Client: The target is a cupin type-2 domain-containing protein from an unclassified Nitrospirota bacterium, possibly just one domain of it.

Target sequence: MYRRLFNIKEILEKMPSQANRIVLFADEYTMASLWRLGPGEEIYPHQHPGSDDVWVVLKGEGEYWMEKDTSPCKLSEGMVALAPARHAHGVRNTGKESLVFVSMTAPQPADIEPVDGLANKAPKKK

Starting nanobody: QVQLVQSGGGLVQAGGSLRLSCAASVRINGIIDLGWYRQAPGKQRELVADISGGDIPSYADSGKGRFTISRDNAKNTVYLQMNRLKPEDTAVYYCHAMRYFRNVYKAWGQGTQVTVSS

The two are predicted to dock like this:
């Protein structure tokens, strides 16, 4: 029988406080992962050529990077971020606590390509 | 570019065991995610097991309780121990590496055939 219920609180207890990703589940349609970033840590800007990437923020805050020539947007607990296929996305944890979110990428299989130049323009945390 | 070189695999009877190995051309440290995928004839490539940069494994239901993923950072190698193999485990198995932090890259191993006879 396939596992269909996942307790994020229990999983977080085992997860390092430093940058990490754990696959919650993956099937032929969707991959879901749990992400944790410590203060100042980042997910490098990237895009998925054929898949959407949806982030649901569970804890913390950060700066969400999108296209070149756009200012970073605040990403915080309770927000949902959508990166449609081919659209750049990345994040820096600008808070003092963990930034925790669930990502869902669909359809599978997903590919990934870096989008250079965005991280260098984002302001660094003081 | 990251290269992943696989070894192991082959023909085994149902109920048997195999260990797959995958050596990376770069240091596999706490920020690189590694995994195993498989593709059976007529099916899409599917995740079998993933091990995060923090050494936390995740398993697809098809191999849960029978398969164990592990890594040896000193040897830059990830392993898949497959026990109690079934004919439905017959597939080409692919090692996969992904990095999301500091930079992004992905790599696939060349694939190795696993055949489980009844």
């Amino acid at each position: 029988m396939y596992r269909r219920l996942f307790n994020i609180k229990e999983i977080l207890e085992k997860m390092p406080s430093q940058a990490n990703r754990i696959v919650l589940f993956a099937d032929e349609y969707t991959m879901a992962s749990l992400w944790r970033l410590g203060p100042g840590e980042e997910i490098y800007p990237h895009q998925h050529p054929g898949s959407d990437d949806v982030w649901v923020v569970l804890k913390g805050e950060g700066e969400y990077w999108m296209e070149k020539d756009t200012s970073p947007c605040k990403l915080s607990e309770g927000m949902v971020a959508l990166a449609p296929a081919r659209h750049a996305h990345g994040v820096r944890n600008t808070g003092k606590e963990s930034l925790v979110f669930v990502s869902m990428t669909a359809p599978q299989p997903a590919d990934i390509e870096p989008v250079d130049g965005l991280a260098n323009k984002a302001p660094k945390k003081k | 570019q990251v290269q992943l070189v696989q070894s192991g695999g082959g023909l085994v009877q149902a109920g048997g065991s195999l260990r797959l190995s995958c050596a990376a051309s770069v240091r596999i440290n706490g920020i690189i995610d590694l995994g195993w995928y498989r593709q059976a004839p007529g099916k899409q490539r599917e995740l079998v097991a993933d091990i995060s940069g923090g050494d936390i494994p995740s398993y697809a239901d098809s191999g849960k309780g029978r398969f164990t993923i592990s890594r040896d950072n000193a040897k830059n190698t990830v392993y898949l121990q497959m026990n109690r193999l079934k004919p439905e485990d017959t597939a080409v198995y692919y090692c996969h590496a992904m990095r999301y932090f500091r930079n992004v890259y992905k790599a696939w191993g060349q694939g190795t055939q696993v055949t489980v006879s009844s």

Where is the site?

Consultant: It spans the target's strand residues N20 to V23, W35, L37 and I43, and loop residues including Y44, H46, D111 and I112. Numbering is sequential along each chain, with no antibody scheme. All structures and binding outcomes here are computed predictions, not measurements.

Client: What do Y100L, F101W and V104M do together in the nanobody's CDR3?

Consultant: Predicted binding is weaker. L100 trades the target's R21 for I43, W101 loses L37 and I43, and M104 loses H46. Tryptophan may fit that hydrophobic patch poorly, though no swap is isolated. The start remains the working design.

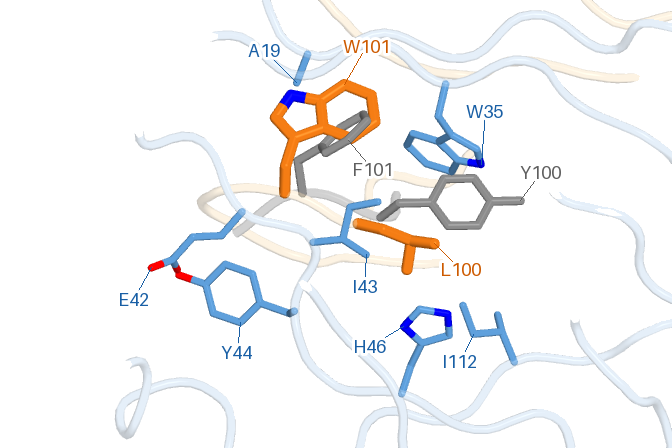
F101W and Y100L near the target's W35, I43 and Y44, with old side chains gray, new ones orange and target residues blue. Here and below, any dashes link polar atoms that lie close in one sampled model; the discussion ignores those that don't recur across predictions.

Client: What about D50Y and G53Y in CDR2, with F101H?

Consultant: The predicted effect is strongly negative, and the variant has no reliable placement on the target. The swaps remove D50's salt bridge to the target's R21, add bulk near its N20, and put a more polar ring at 101. Any of these could matter.

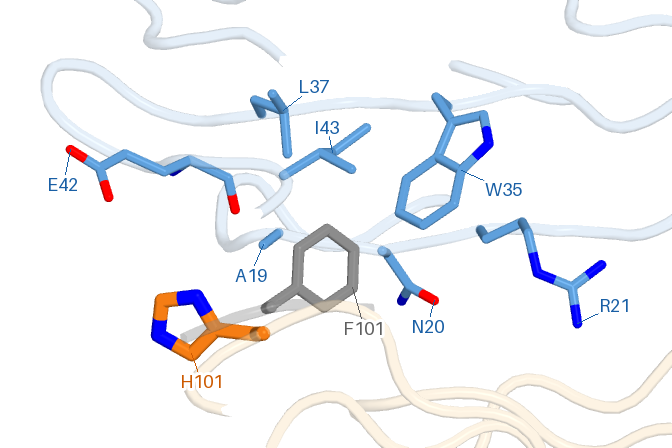
F101H with the target's A19, W35, L37 and I43.

Client: And S58N in CDR2, with Y100D and F101L?

Consultant: This variant is predicted to weaken binding greatly, again with no dependable pose. In the working design, S58 hydrogen-bonds to the backbone of the target's V23, and both aromatic rings lie against its W35. Putting a charge on that hydrophobic surface is plausibly costly.

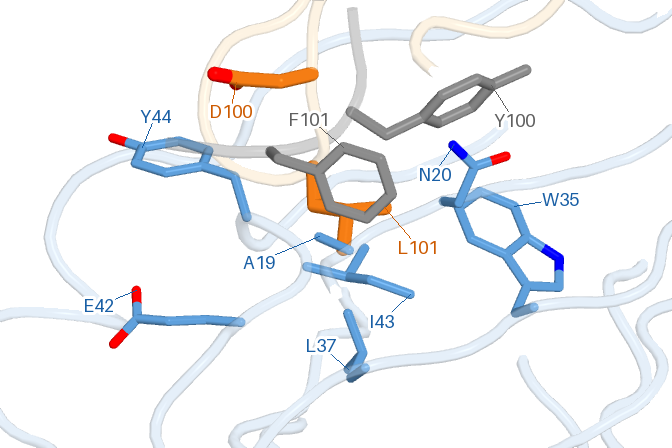
F101L and Y100D laid onto the earlier design's pose, near the target's W35, L37 and I43.

Client: Suppose D33N in CDR1 is paired with Y100L?

Consultant: Predicted binding is stronger, and this becomes the working design. D33's salt bridge with the target's R21 gives way to N33 resting against that residue and hydrogen-bonding to its backbone. L100 leaves R21, keeps W35, I112 and the backbone bond to Y44, and adds I43 and H46. Leucine seems to suit this largely nonpolar hollow, but the credit belongs to the pair.

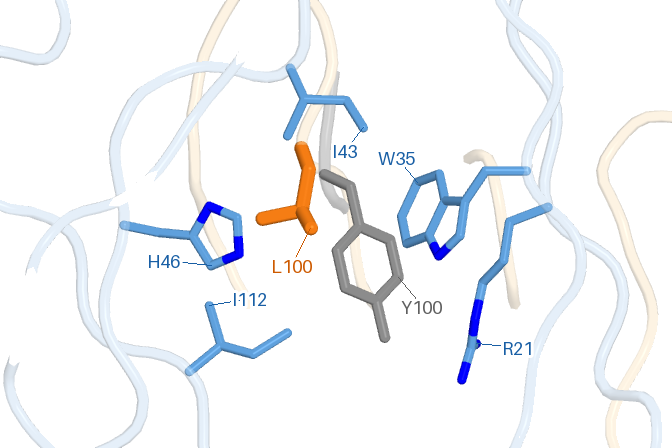
Y100L among the target's R21, W35, I43, H46 and I112.

Client: What does K106D in CDR3 do alone?

Consultant: Its predicted effect is positive, so it is carried forward. K106 forms a salt bridge with the target's D111, whereas D106 sits near that like charge, stays against I112 and gains a hydrogen bond to the I112 backbone. The shorter side chain may fit better, but charge pairing would suggest the opposite result, and the contacts don't settle why.

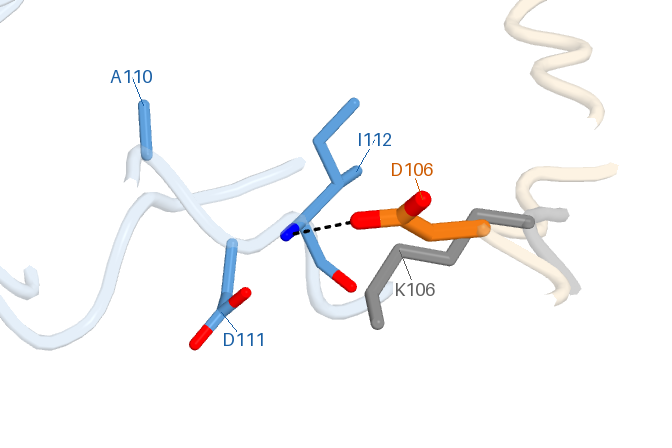
K106D beside the target's A110, D111 and I112.

Client: How about G54D in CDR2, with M98L and D106R in CDR3?

Consultant: Predicted binding is much weaker. D54 hydrogen-bonds to the target's N20, and R106 restores the D111 salt bridge while bonding to the A110 backbone. But where M98 reaches R21, W35 and I112, L98 keeps only I112, and the binder's L100 loses I112. The new polar contacts apparently fail to make up for thinner packing.

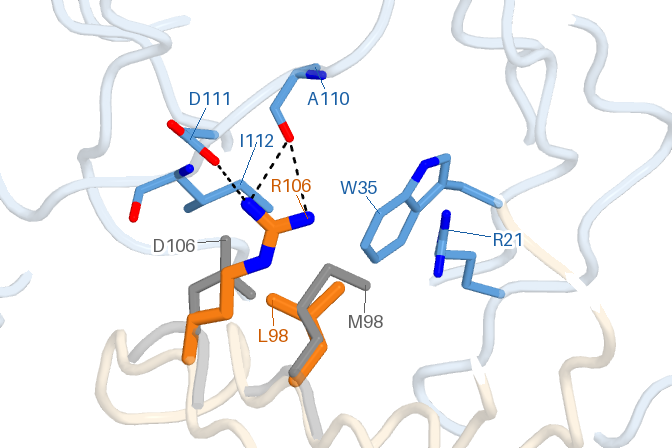
D106R and M98L with the target's R21, W35, D111 and I112.

Client: And I56F by itself, in CDR2?

Consultant: Predicted binding is essentially unchanged, and I56 stays. Both side chains lie against the target's K14 and I22, so the ring finds no new partner.

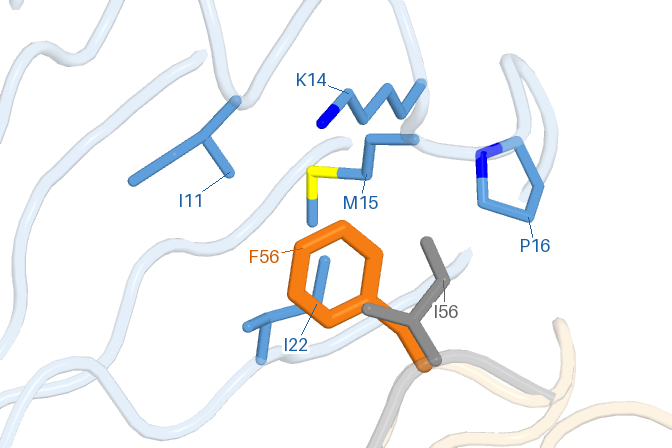
I56F near the target's K14, M15 and I22.

Client: What happens with D50V, I56W and V104F?

Consultant: Together they are predicted to weaken binding. W56 adds the target's I11, and F104 exchanges H46 for I112 and E113. V50 still touches V23 but cannot form the R21 salt bridge, and the binder's D106 loses its backbone hydrogen bond. Those polar losses may outweigh the extra surface covered.

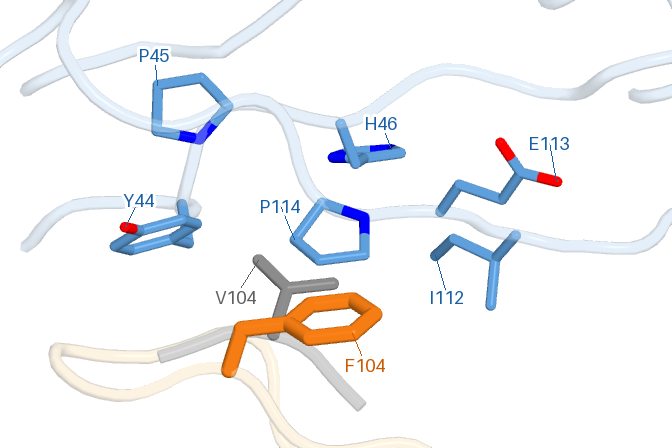
V104F with the target's Y44, H46, I112, E113 and P114.

Client: What about M98F with R102K in CDR3?

Consultant: The predicted effect is neutral, so neither is kept. F98 meets the same target residues as methionine, R21, W35 and I112, and K102 only grazes E42 and Y44. The binder's D106 loses its hold on I112 with no evident net cost.

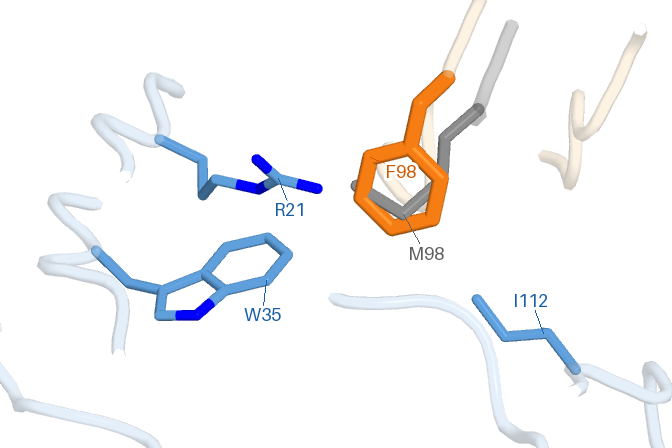
M98F against the target's R21, W35 and I112.

Client: And D50W with S52G, both in CDR2?

Consultant: Predicted binding is far weaker, and no trustworthy pose emerges. Tryptophan cannot supply D50's salt bridge to the target's R21, and glycine lacks the hydroxyl that S52 can offer to N20. Either loss, or the added bulk, could be responsible.

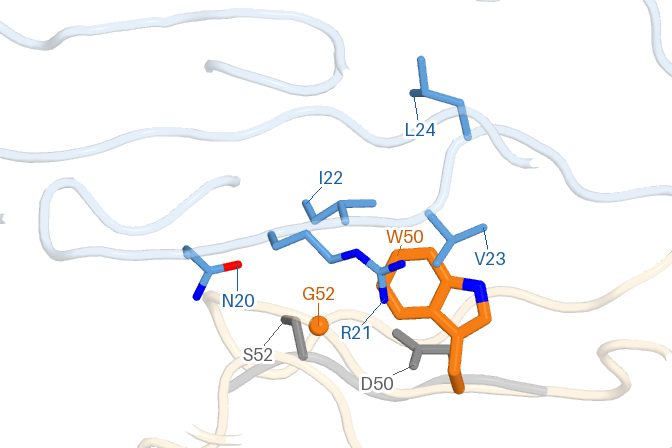
D50W and S52G laid onto the earlier design's pose, beside the target's N20, R21 and V23.

Client: What does D50F do on its own?

Consultant: That single swap is predicted to weaken binding sharply, leaving the pose uncertain. Aspartate pairs with the target's R21 while nestling against V23. Phenylalanine removes the charge and adds bulk, and this variant cannot separate the two effects.

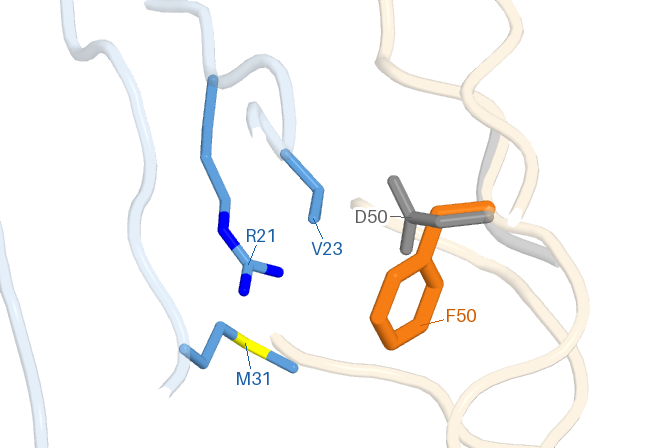
D50F near the target's R21, V23 and M31.

Client: How does the combination of N33V, I56V and F101L fare?

Consultant: The predicted effect is heavily negative. V33 loses the hydrogen bond to the target's R21 backbone, and V56 loses K14. L101 keeps A19 but gives up W35, L37 and I43, suggesting that leucine cannot span the patch the ring covers.

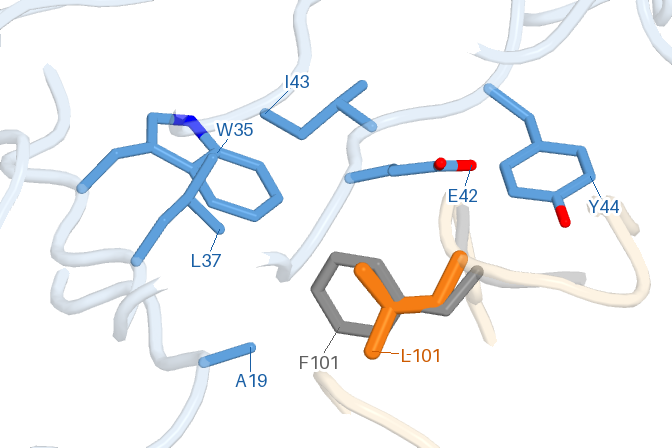
F101L with the target's A19, W35, L37 and I43.

Client: What about I31L in CDR1, with M98F and N103K in CDR3?

Consultant: This variant is predicted to strengthen binding and becomes the working design. L31 brushes the target's A19, where isoleucine has no lasting contact. F98 keeps R21, W35 and I112, and K103, like asparagine, only skims Y44. Nearby, the binder's F101 gains R21, and its R102 forms a backbone-to-backbone hydrogen bond with E42. CDR3 may be seating better as a whole. Since M98F also appears in a neutral variant, it cannot simply take the credit.

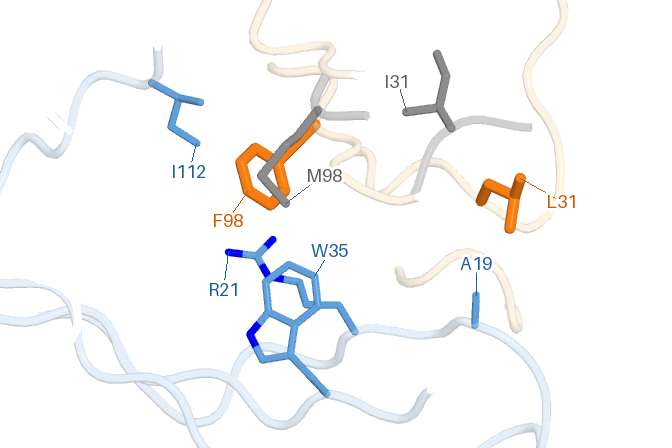
M98F and I31L with the target's A19, R21, W35 and I112.

Client: And S52Q, I56L and F101V?

Consultant: Predicted binding is much weaker. Q52 leans on the target's R21 instead of hydrogen-bonding to N20, and L56 loses K14. Of the broad surface under F101, valine retains only A19. New hydrogen bonds from the binder's N33 and G53 apparently do not compensate.

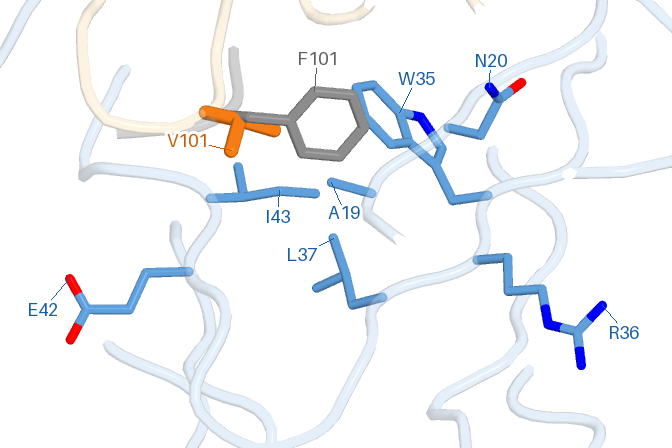
F101V near the target's A19, N20, W35, L37 and I43.

Client: What comes of L31F, G53E and F98Y?

Consultant: They have a large negative predicted effect. F31 loses the light touch on the target's A19, while E53, like glycine, scarcely reaches N20. Y98 loses R21, and the binder's F101 comes away from N20, R21 and W35. The added hydroxyl might disturb the neighbouring ring, but the other swaps could also shift the loops.

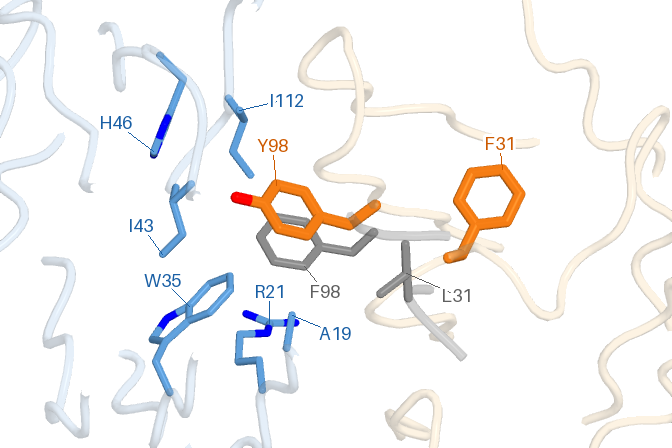
F98Y and L31F with the target's A19, R21, W35 and I112.

Client: And D50V alone?

Consultant: It is predicted to weaken binding greatly. Valine keeps the contact with the target's V23 but loses the R21 salt bridge, and the binder's framework D61 loses its hydrogen bond to the R3 backbone. Valine is close to aspartate in size, so the missing charge is the likeliest cause, which fits the aromatic swaps here too.

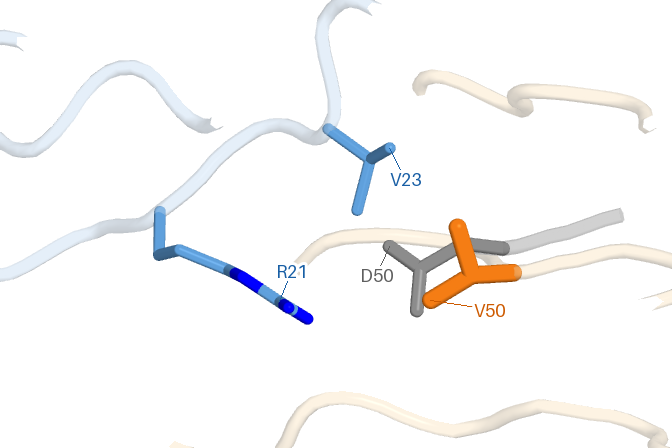
D50V beside the target's R21 and V23.

Client: Which design is best overall?

Consultant: The one carrying I31L, D33N, M98F, Y100L, N103K and K106D. Its predicted binding is far stronger than the start's, and its modelled interface is confident.

Final sequence: QVQLVQSGGGLVQAGGSLRLSCAASVRINGLINLGWYRQAPGKQRELVADISGGDIPSYADSGKGRFTISRDNAKNTVYLQMNRLKPEDTAVYYCHAFRLFRKVYDAWGQGTQVTVSS

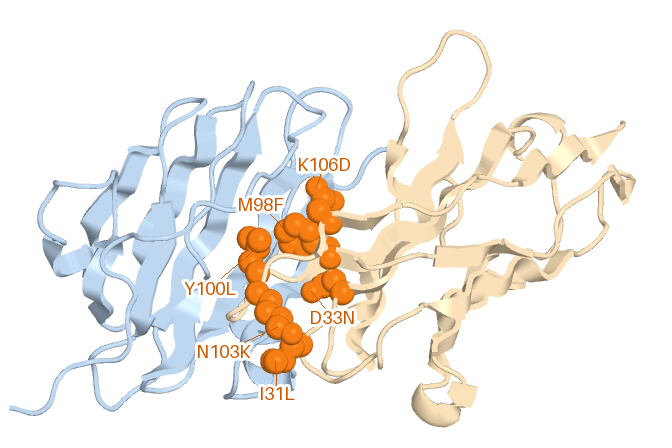
The whole final complex, with the target pale blue, the binder pale orange and side chains that differ from the start as orange spheres.

Client: So what does this target want from a binder?

Consultant: The predictions favor aspartate at binder position 50, paired with the target's R21, and a neutral N33 bonding to that arginine's backbone. They keep small hydroxyl side chains at 52 and 58, facing the target's N20 and V23 backbone. At 56, isoleucine or phenylalanine serves against K14 and I22.

In CDR3, they favor a hydrophobic group around the target's W35 and I112: phenylalanine or methionine at 98, leucine at 100, and phenylalanine at 101, reaching L37 and I43. Backbone bonds from 100 and 102 to the target's Y44 and E42 hold the loop alongside, with V104 against Y44 and P114. Aspartate is preferred to lysine at 106, despite the target's nearby D111.

They argue most directly against hydrophobic replacements for D50. Every variant replacing F101 also has weaker predicted binding, though always with other swaps present. Avoid giving up packing around W35 for extra polar contacts, and don't assume that every salt bridge helps.